User: The target is the chaperone NapD from Thalassotalea, possibly just one domain of it: MKATNSKQTNDGSTESTEYHVASFVAHITPQQTNAFSQEIEAQHGAQVHAVSNDGKVVFTIEAQHQKHIAFVVEQFRNFIGLYSLSPVYHQFLTEE

The starting binder is this nanobody, numbered sequentially along its chain: EVQLVESGGGLVQAGGSLRLSCVASGITISNSLLAWYRQPPGNERDWVATILDDFTEYADSVKGRFTVSRDNAKNTLYLQMNSLEPEDTATYYCWDFDNDIWGQGTLVTVSS

Modelled complex:
Amino acid sequence: MKATNSKQTNDGSTESTEYHVASFVAHITPQQTNAFSQEIEAQHGAQVHAVSNDGKVVFTIEAQHQKHIAFVVEQFRNFIGLYSLSPVYHQFLTEE
Amino acid sequence: EVQLVESGGGLVQAGGSLRLSCVASGITISNSLLAWYRQPPGNERDWVATILDDFTEYADSVKGRFTVSRDNAKNTLYLQMNSLEPEDTATYYCWDFDNDIWGQGTLVTVSS
């Protein structure tokens, strides 16, 4: 479900901001889950929510722009031992 | 062959409850990341809930009304839906991330 809380903006307003929240699941070698989780937690706006014994890591990224989320995700695509990185959801929020 | 089959959909009055099932065959789902999605008529598929081990997460629109759970002995994922609203009308699909497969869907219609 895409969610939009409220909208106030037009080009004449500088106070309208958008927040994006996206959730991802990474599948990584079990030996690397702690290192991967630590690197995710070091990113501004990112948080790990679950880690499984077989190397699944569920995490979210919050940012004002979708482009920033994409930037963070691209930093991890080449992490050693990463098999896959898939989105689960993307929620769009407008702050006033 | 790996397969997910949803069941439990139907017509229900607003305020009512349904429990959906997603039975897996050809795989065990005990360690899989599993999710429920729904596709309202004429719209795109929207995320509803995720379960991995003891971790669960829900879309804001269903939080407090829906509960996802898993019965490993029956190799089955469940979605308990309470306090149903007409806006919950959709075809509900289960997804297994580990195997990247979807079920065929089960239709839920909530009448007012």

How does it sit?

Expert: All structures and binding effects here are computational predictions, with no experimental measurements behind them. The nanobody lies mainly against the target's strands.

In CDR1, Asn31 hydrogen-bonds through its backbone to target Lys56, and Leu33 rests against target Val25 and Lys56. In CDR2, Leu52 meets target Ser52 and Lys56, Phe55 covers target His49, Ala50 and Val58, and Glu57 hydrogen-bonds to target Tyr89. In CDR3, Phe97 lies across target Val25, His27, Lys56 and Ser86, while Asp98 forms a salt bridge with that lysine. From the framework, Tyr37 hydrogen-bonds to the backbone of target Val88, and Trp47 leans on target Val88 and Tyr89.

User: What happens when the binder gets p.Leu52Ile and p.Asp53Tyr?

Expert: Predicted binding is reduced, and the starting design remains the running best. Leu52 sits against target Ser52 and Lys56, while Asp53 only grazes that serine. The variant has no reliable placement, so its contacts are unknown. Isoleucine branches closer to the backbone and tyrosine adds bulk; either might spoil the fit.

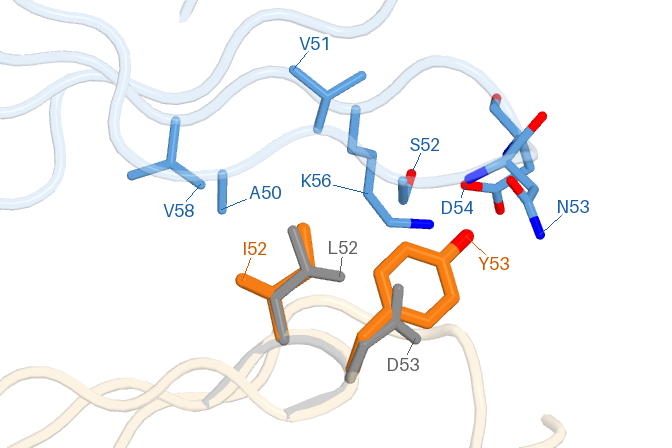
Substitutions p.Leu52Ile and p.Asp53Tyr are laid onto the earlier pose near target Ser52 and Lys56, with old side chains gray, new ones orange and target residues blue. The close-ups each come from a single predicted structure, whose polar contacts are dashed; only those that persist from model to model count as bonds in the text.

User: And p.Asn31Asp with p.Phe97Tyr?

Expert: The pair is strongly favored by the calculation and becomes the running best. Asp31 keeps the backbone hydrogen bond to target Lys56, whose positive charge may suit an acidic neighbor. Tyr97 retains the ring's contacts and adds hydrogen bonds to target Ser84 and to the backbones of target His27 and Ser84. Either substitution could account for the gain.

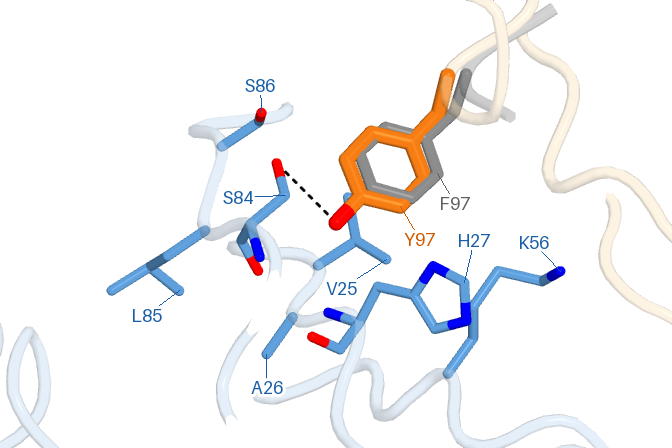
Substitution p.Phe97Tyr appears with target Val25, His27, Ser84 and Ser86.

User: What about p.Phe55Met with p.Tyr97Gly?

Expert: The modelled interaction gets much weaker, and no dependable pose emerges. Glycine removes the ring that spans target Val25, His27 and Ser86, while flexible methionine replaces the ring over target His49, Ala50 and Val58. Losing both flat surfaces probably costs too much packing.

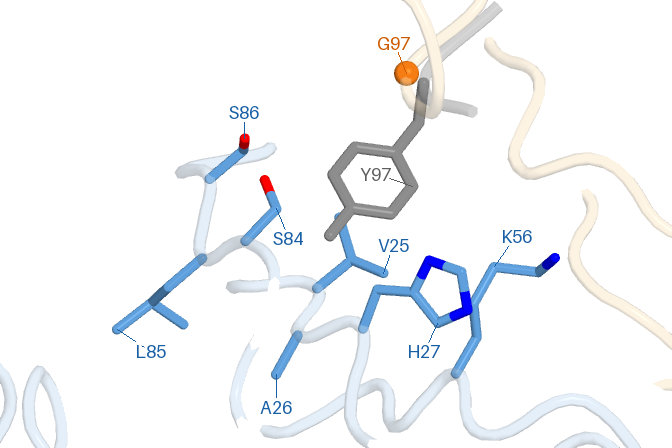
Substitution p.Tyr97Gly is overlaid on the earlier pose beside target Val25, His27 and Ser86.

User: How does the step with p.Ser32Asp and p.Leu33Tyr fare?

Expert: It outperforms the running best in silico and takes its place. Binder residue 32 only brushes target Lys56, before and after. Leu33 at this point contacts just target Val25, whereas Tyr33 also reaches target Val58 and Val88, and Tyr97 gains contact with target Ala26. Fuller coverage of the nonpolar valines is a plausible explanation, though Asp32 may contribute.

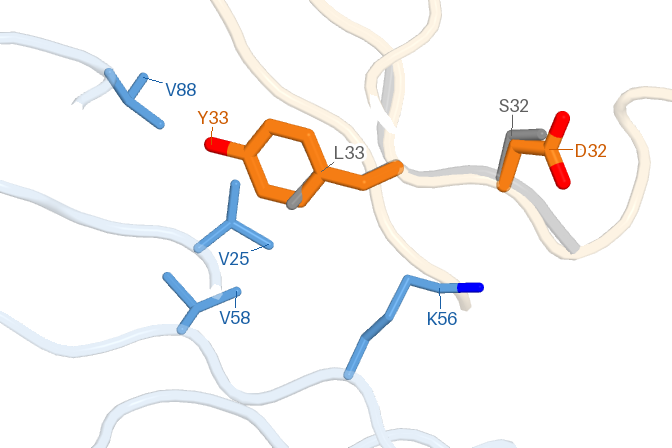
Substitutions p.Leu33Tyr and p.Ser32Asp are shown with target Val25, Lys56, Val58 and Val88.

User: What do p.Tyr33Arg and p.Tyr97Ser do?

Expert: Predicted binding drops sharply, leaving the nanobody's position uncertain. Arginine brings a charge to the site where Tyr33 covers the target's valines, and serine is far too short to span what Tyr97 does. Both plausibly strip away nonpolar contact.

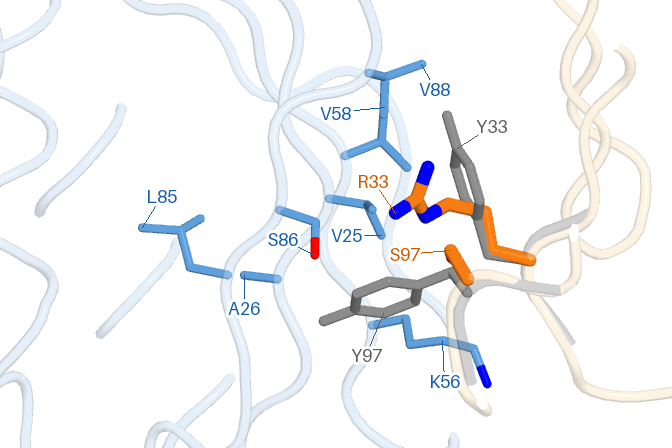
Substitutions p.Tyr97Ser and p.Tyr33Arg are superimposed on the earlier pose near target Val25, Val58 and Ser86.

User: And p.Leu52Phe with p.Tyr97Gln?

Expert: The calculation strongly disfavors them and yields no trustworthy arrangement. Phenylalanine may crowd the spot Leu52 fills beside target Ser52 and Lys56. Glutamine can hydrogen-bond, but lacks the broad face Tyr97 presents to target Val25 and His27.

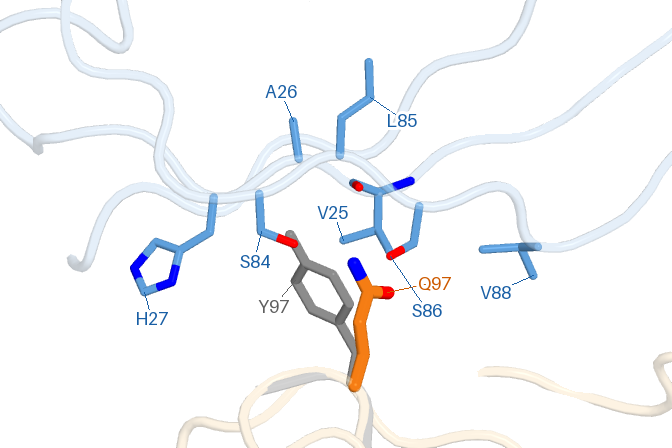
Substitution p.Tyr97Gln is set onto the earlier pose with target Val25, His27 and Ser84.

User: What comes of p.Tyr33Phe with p.Leu52Ser?

Expert: This variant underperforms by a wide margin in silico and cannot be placed reliably. Phenylalanine keeps a ring for the target's valines, and Tyr33 shows no hydrogen bond to the target to lose. Shrinking Leu52 away from target Ser52 and Lys56 therefore seems the likelier cause, although the step does not separate them.

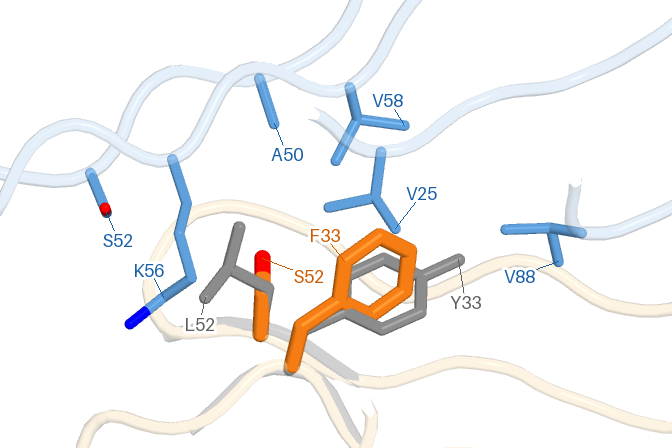
Substitutions p.Tyr33Phe and p.Leu52Ser are laid over the earlier pose near target Val25, Ser52 and Val58.

User: How about p.Glu57Leu and p.Tyr97Met?

Expert: Predicted binding is greatly reduced, with the pose in doubt. Leucine's side chain cannot make the hydrogen bond Glu57 forms with target Tyr89. Methionine is nonpolar, but may be too narrow and flexible to replace Tyr97 across target Val25, His27 and Ser86.

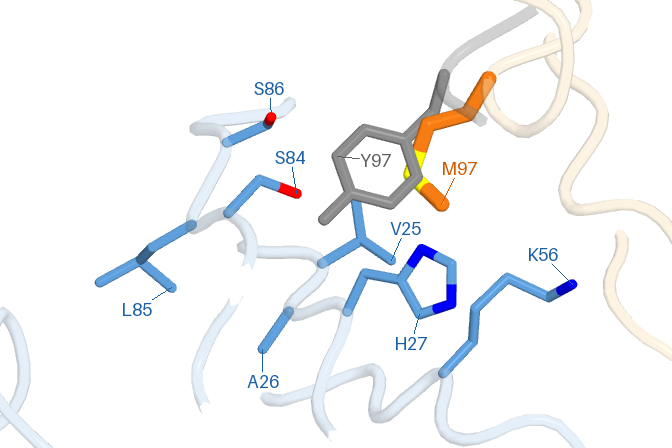
Substitution p.Tyr97Met is drawn with target Val25, His27 and Ser86.

User: What is the result of p.Tyr33Trp with p.Leu52Glu?

Expert: The modelled interaction weakens considerably, and no credible pose remains. Tryptophan may be too large for Tyr33's place among the target's valines. Glutamate could in principle pair with target Lys56, but it gives up Leu52's nonpolar surface and adds an acid near target Asp54.

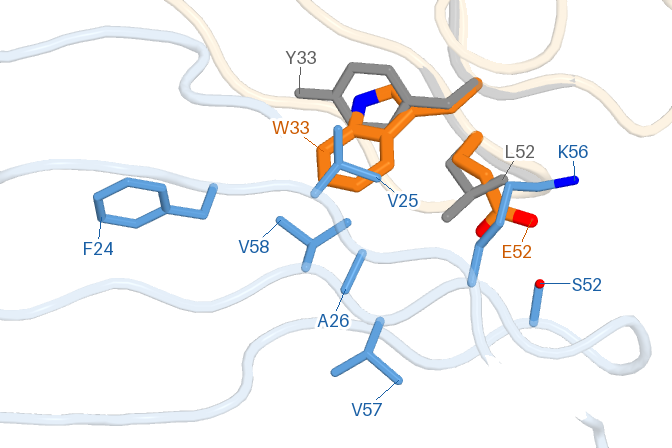
Substitutions p.Tyr33Trp and p.Leu52Glu are overlaid on the earlier pose beside target Val25, Ser52 and Lys56.

User: And p.Asp31Trp with p.Leu52Phe?

Expert: They are heavily disfavored by the calculation, and the binding geometry is unresolved. Asp31 bonds to target Lys56 through its backbone, which tryptophan could also do. Phe52 appears in a second unfavorable pair, suggesting that a ring fits poorly against target Ser52 and Lys56, though tryptophan's bulk may matter too.

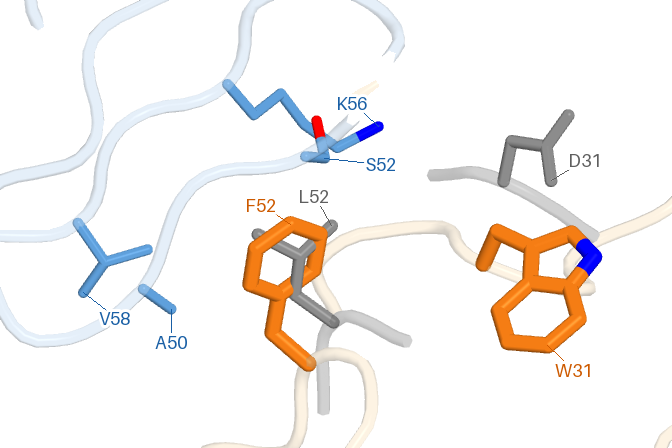
Substitutions p.Leu52Phe and p.Asp31Trp appear with target Ala50, Ser52, Lys56 and Val58.

User: What about p.Asp53Lys with p.Asp98Ser?

Expert: Predicted binding falls steeply, and the nanobody finds no convincing position. Serine removes Asp98's unfavorable proximity to the like-charged target Asp54, but also its salt bridge with target Lys56, which may matter more. Lys53 meanwhile reverses a charge at the interface's edge, by target Ser52.

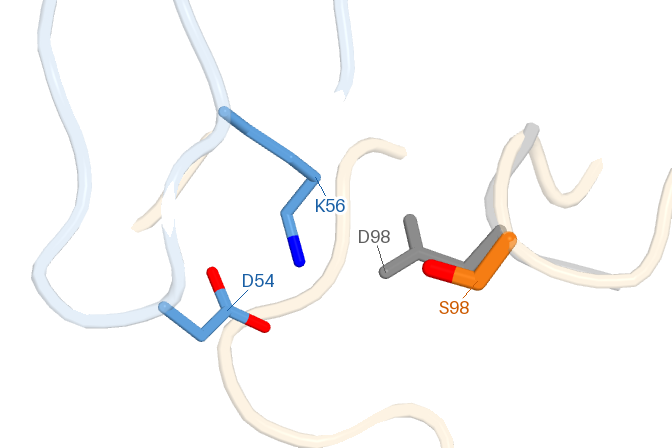
Substitution p.Asp98Ser is superimposed on the earlier pose near target Asp54 and Lys56.

User: How do p.Asp31Tyr and p.Tyr97Phe fare?

Expert: Predicted binding is improved, making this the running best. Tyr31 keeps the backbone hydrogen bond to target Lys56. Phe97 loses the hydrogen bonds to target His27 and Ser84, yet still lies against target Val25, Ala26, His27, Lys56, Ser84 and Ser86. The contacts do not explain the gain, but they suggest that the ring at binder position 97 matters more than its hydroxyl.

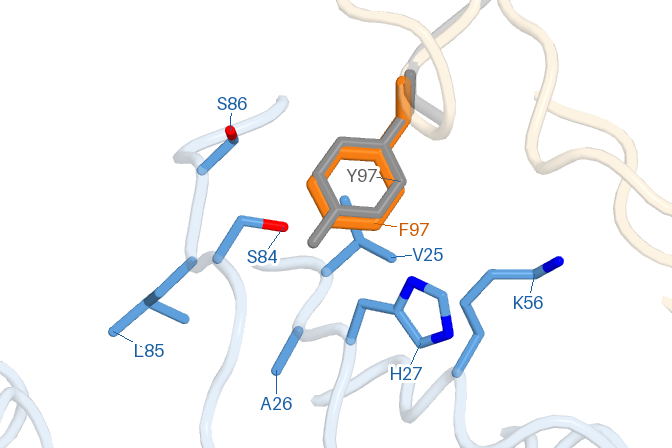
Substitution p.Tyr97Phe is shown with target Val25, His27, Ser84 and Ser86.

User: What happens with p.Tyr31Arg and p.Tyr33Lys?

Expert: The variant does far worse in silico, without a dependable pose. Lysine puts a charge where Tyr33 covers the target's valines, and arginine adds another where Tyr31 meets target Lys56. Lost packing and repulsion from that lysine are both plausible.

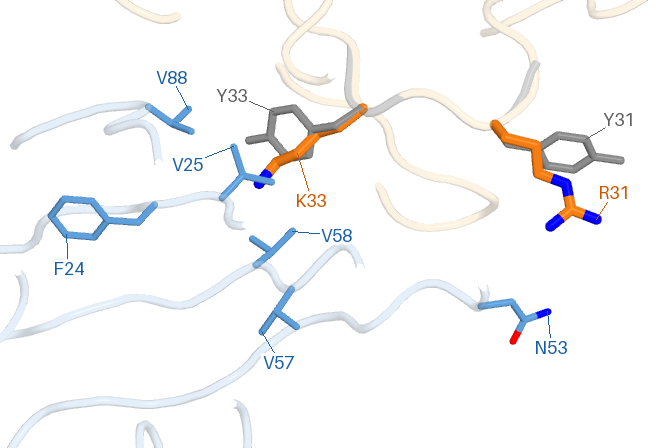
Substitutions p.Tyr33Lys and p.Tyr31Arg are laid onto the earlier pose near target Val25, Asn53 and Val58.

User: And p.Asp32Ala with p.Phe97Gln?

Expert: The modelled interaction gets far weaker, and its geometry is uncertain. Asp32 makes only glancing contact with target Lys56, so suspicion falls mainly on exchanging Phe97's ring for a polar chain beside target Val25 and Ala26. Losing the acid could also contribute.

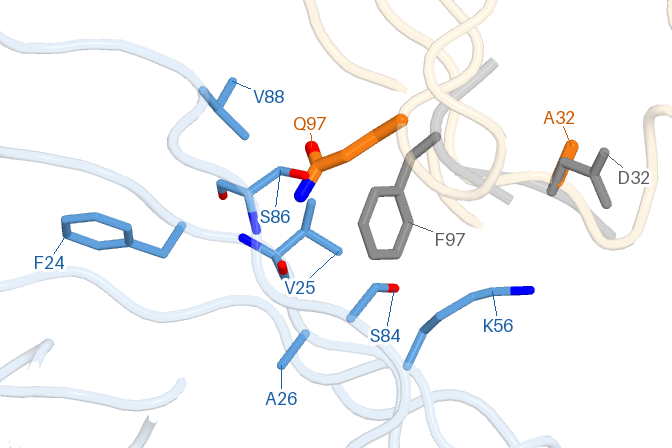
Substitutions p.Phe97Gln and p.Asp32Ala are set onto the earlier pose with target Val25, Lys56 and Ser86.

User: What do p.Tyr31Ser and p.Leu52His do?

Expert: They greatly reduce predicted binding and leave no reliable placement. Serine could still offer Tyr31's backbone bond to target Lys56. Histidine replaces Leu52 with a polar ring against target Ser52 and Lys56, so a poorer fit there is a reasonable, if unproven, reading.

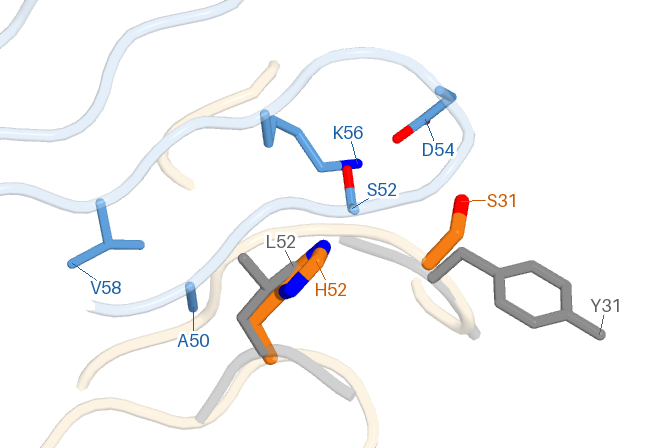
Substitutions p.Leu52His and p.Tyr31Ser are overlaid on the earlier pose beside target Ser52, Asp54 and Lys56.

User: How about p.Asp53Leu with p.Phe97Met?

Expert: The calculation disfavors this step strongly and settles on no credible pose. Methionine again stands in for the ring across target Val25, His27 and Ser86, probably with less coverage. Asp53 hardly reaches target Ser52, but every pair that replaces it loses ground, so it may have an indirect role.

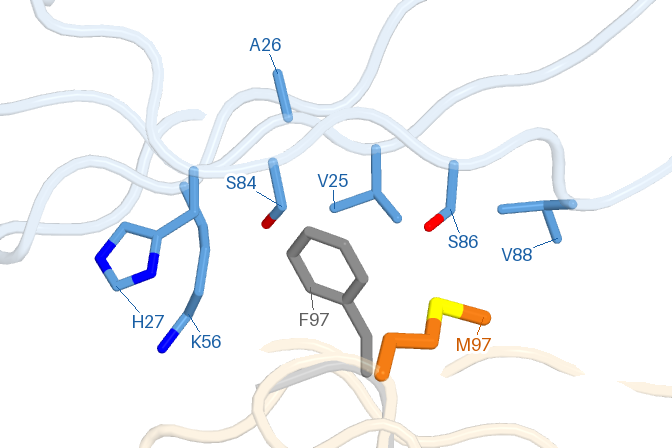
Substitution p.Phe97Met is laid over the earlier pose near target Val25, His27 and Ser86.

User: What comes of p.Tyr33Leu with p.Phe97Ser?

Expert: It underperforms the running best in silico. The pose shifts, and Leu33 holds on to target Val25 but loses target Val58 and Val88. Ser97 merely skims target Val25, giving up the broad contact of Phe97. Smaller side chains appear to leave much of this surface uncovered.

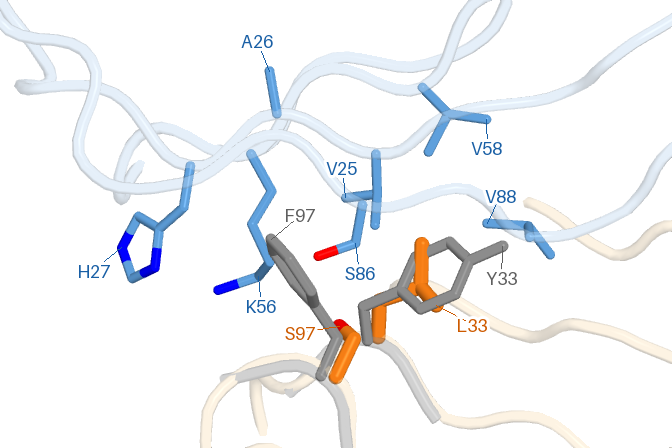
Substitutions p.Phe97Ser and p.Tyr33Leu are drawn with target Val25, His27, Val58 and Val88.

User: And p.Tyr33Trp with p.Thr50Asn?

Expert: Predicted binding is much reduced, with no trustworthy pose. Binder Thr50 has only slight contact with target Val88, while Tyr33 is seated against target Val25, Val58 and Val88. A second unfavorable pair containing Trp33 suggests crowding there, though Asn50 may share the blame.

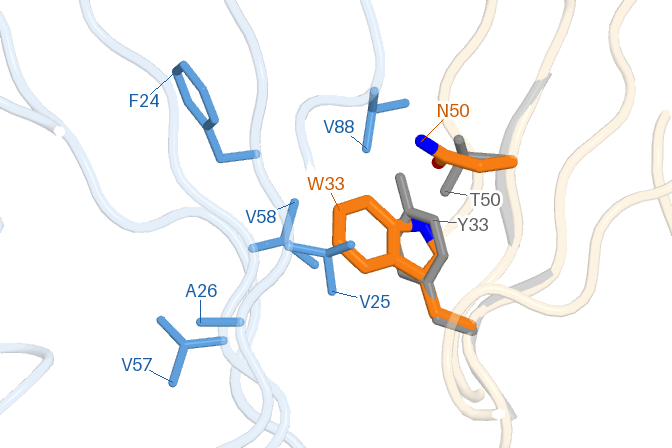
Substitutions p.Tyr33Trp and p.Thr50Asn are superimposed on the earlier pose near target Val25, Val58 and Val88.

User: Which design comes out best overall?

Expert: It is the one carrying p.Asn31Tyr, p.Ser32Asp and p.Leu33Tyr relative to the start, with Phe97 restored. It far outperforms the starting design in silico, and its interface is predicted with confidence, including a contact between binder Trp95 and target Ser86.

Its sequence is: EVQLVESGGGLVQAGGSLRLSCVASGITISYDYLAWYRQPPGNERDWVATILDDFTEYADSVKGRFTVSRDNAKNTLYLQMNSLEPEDTATYYCWDFDNDIWGQGTLVTVSS

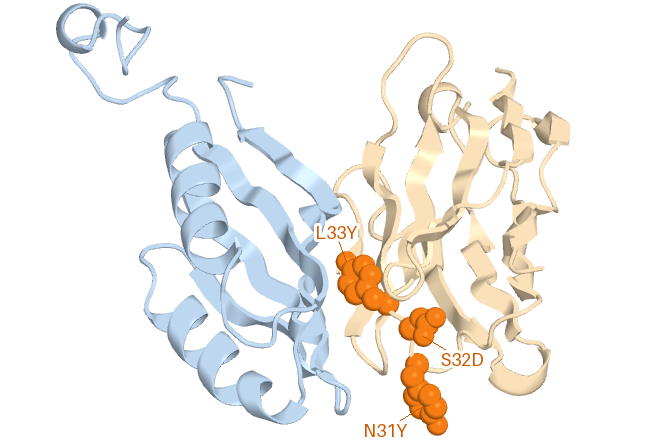
The whole final complex shows the target in pale blue, the binder in pale orange and side chains differing from the start as orange spheres.

User: So what does this target want from a binder?

Expert: The predictions favor aromatic coverage of its strands, although paired substitutions make each position's role an inference. Binder position 97 prefers phenylalanine or tyrosine over the target patch around Val25, His27 and Ser86. Position 33 does best with tyrosine across target Val25, Val58 and Val88, and position 52 with leucine against target Ser52 and Lys56.

Target Lys56 is also met by binder Asp98's salt bridge and the backbone of binder residue 31, which is tyrosine in the best design, next to Asp32. The predictions support keeping binder Phe55 over target His49, Ala50 and Val58, and binder Glu57 at target Tyr89. Framework Tyr37 and Trp47 contact target Val88, but no step varies them.

The calculation disfavors variants with small or flexible side chains at binder position 97, positive charge or tryptophan at 33, or any tested replacement of binder Leu52, Asp53 or Asp98.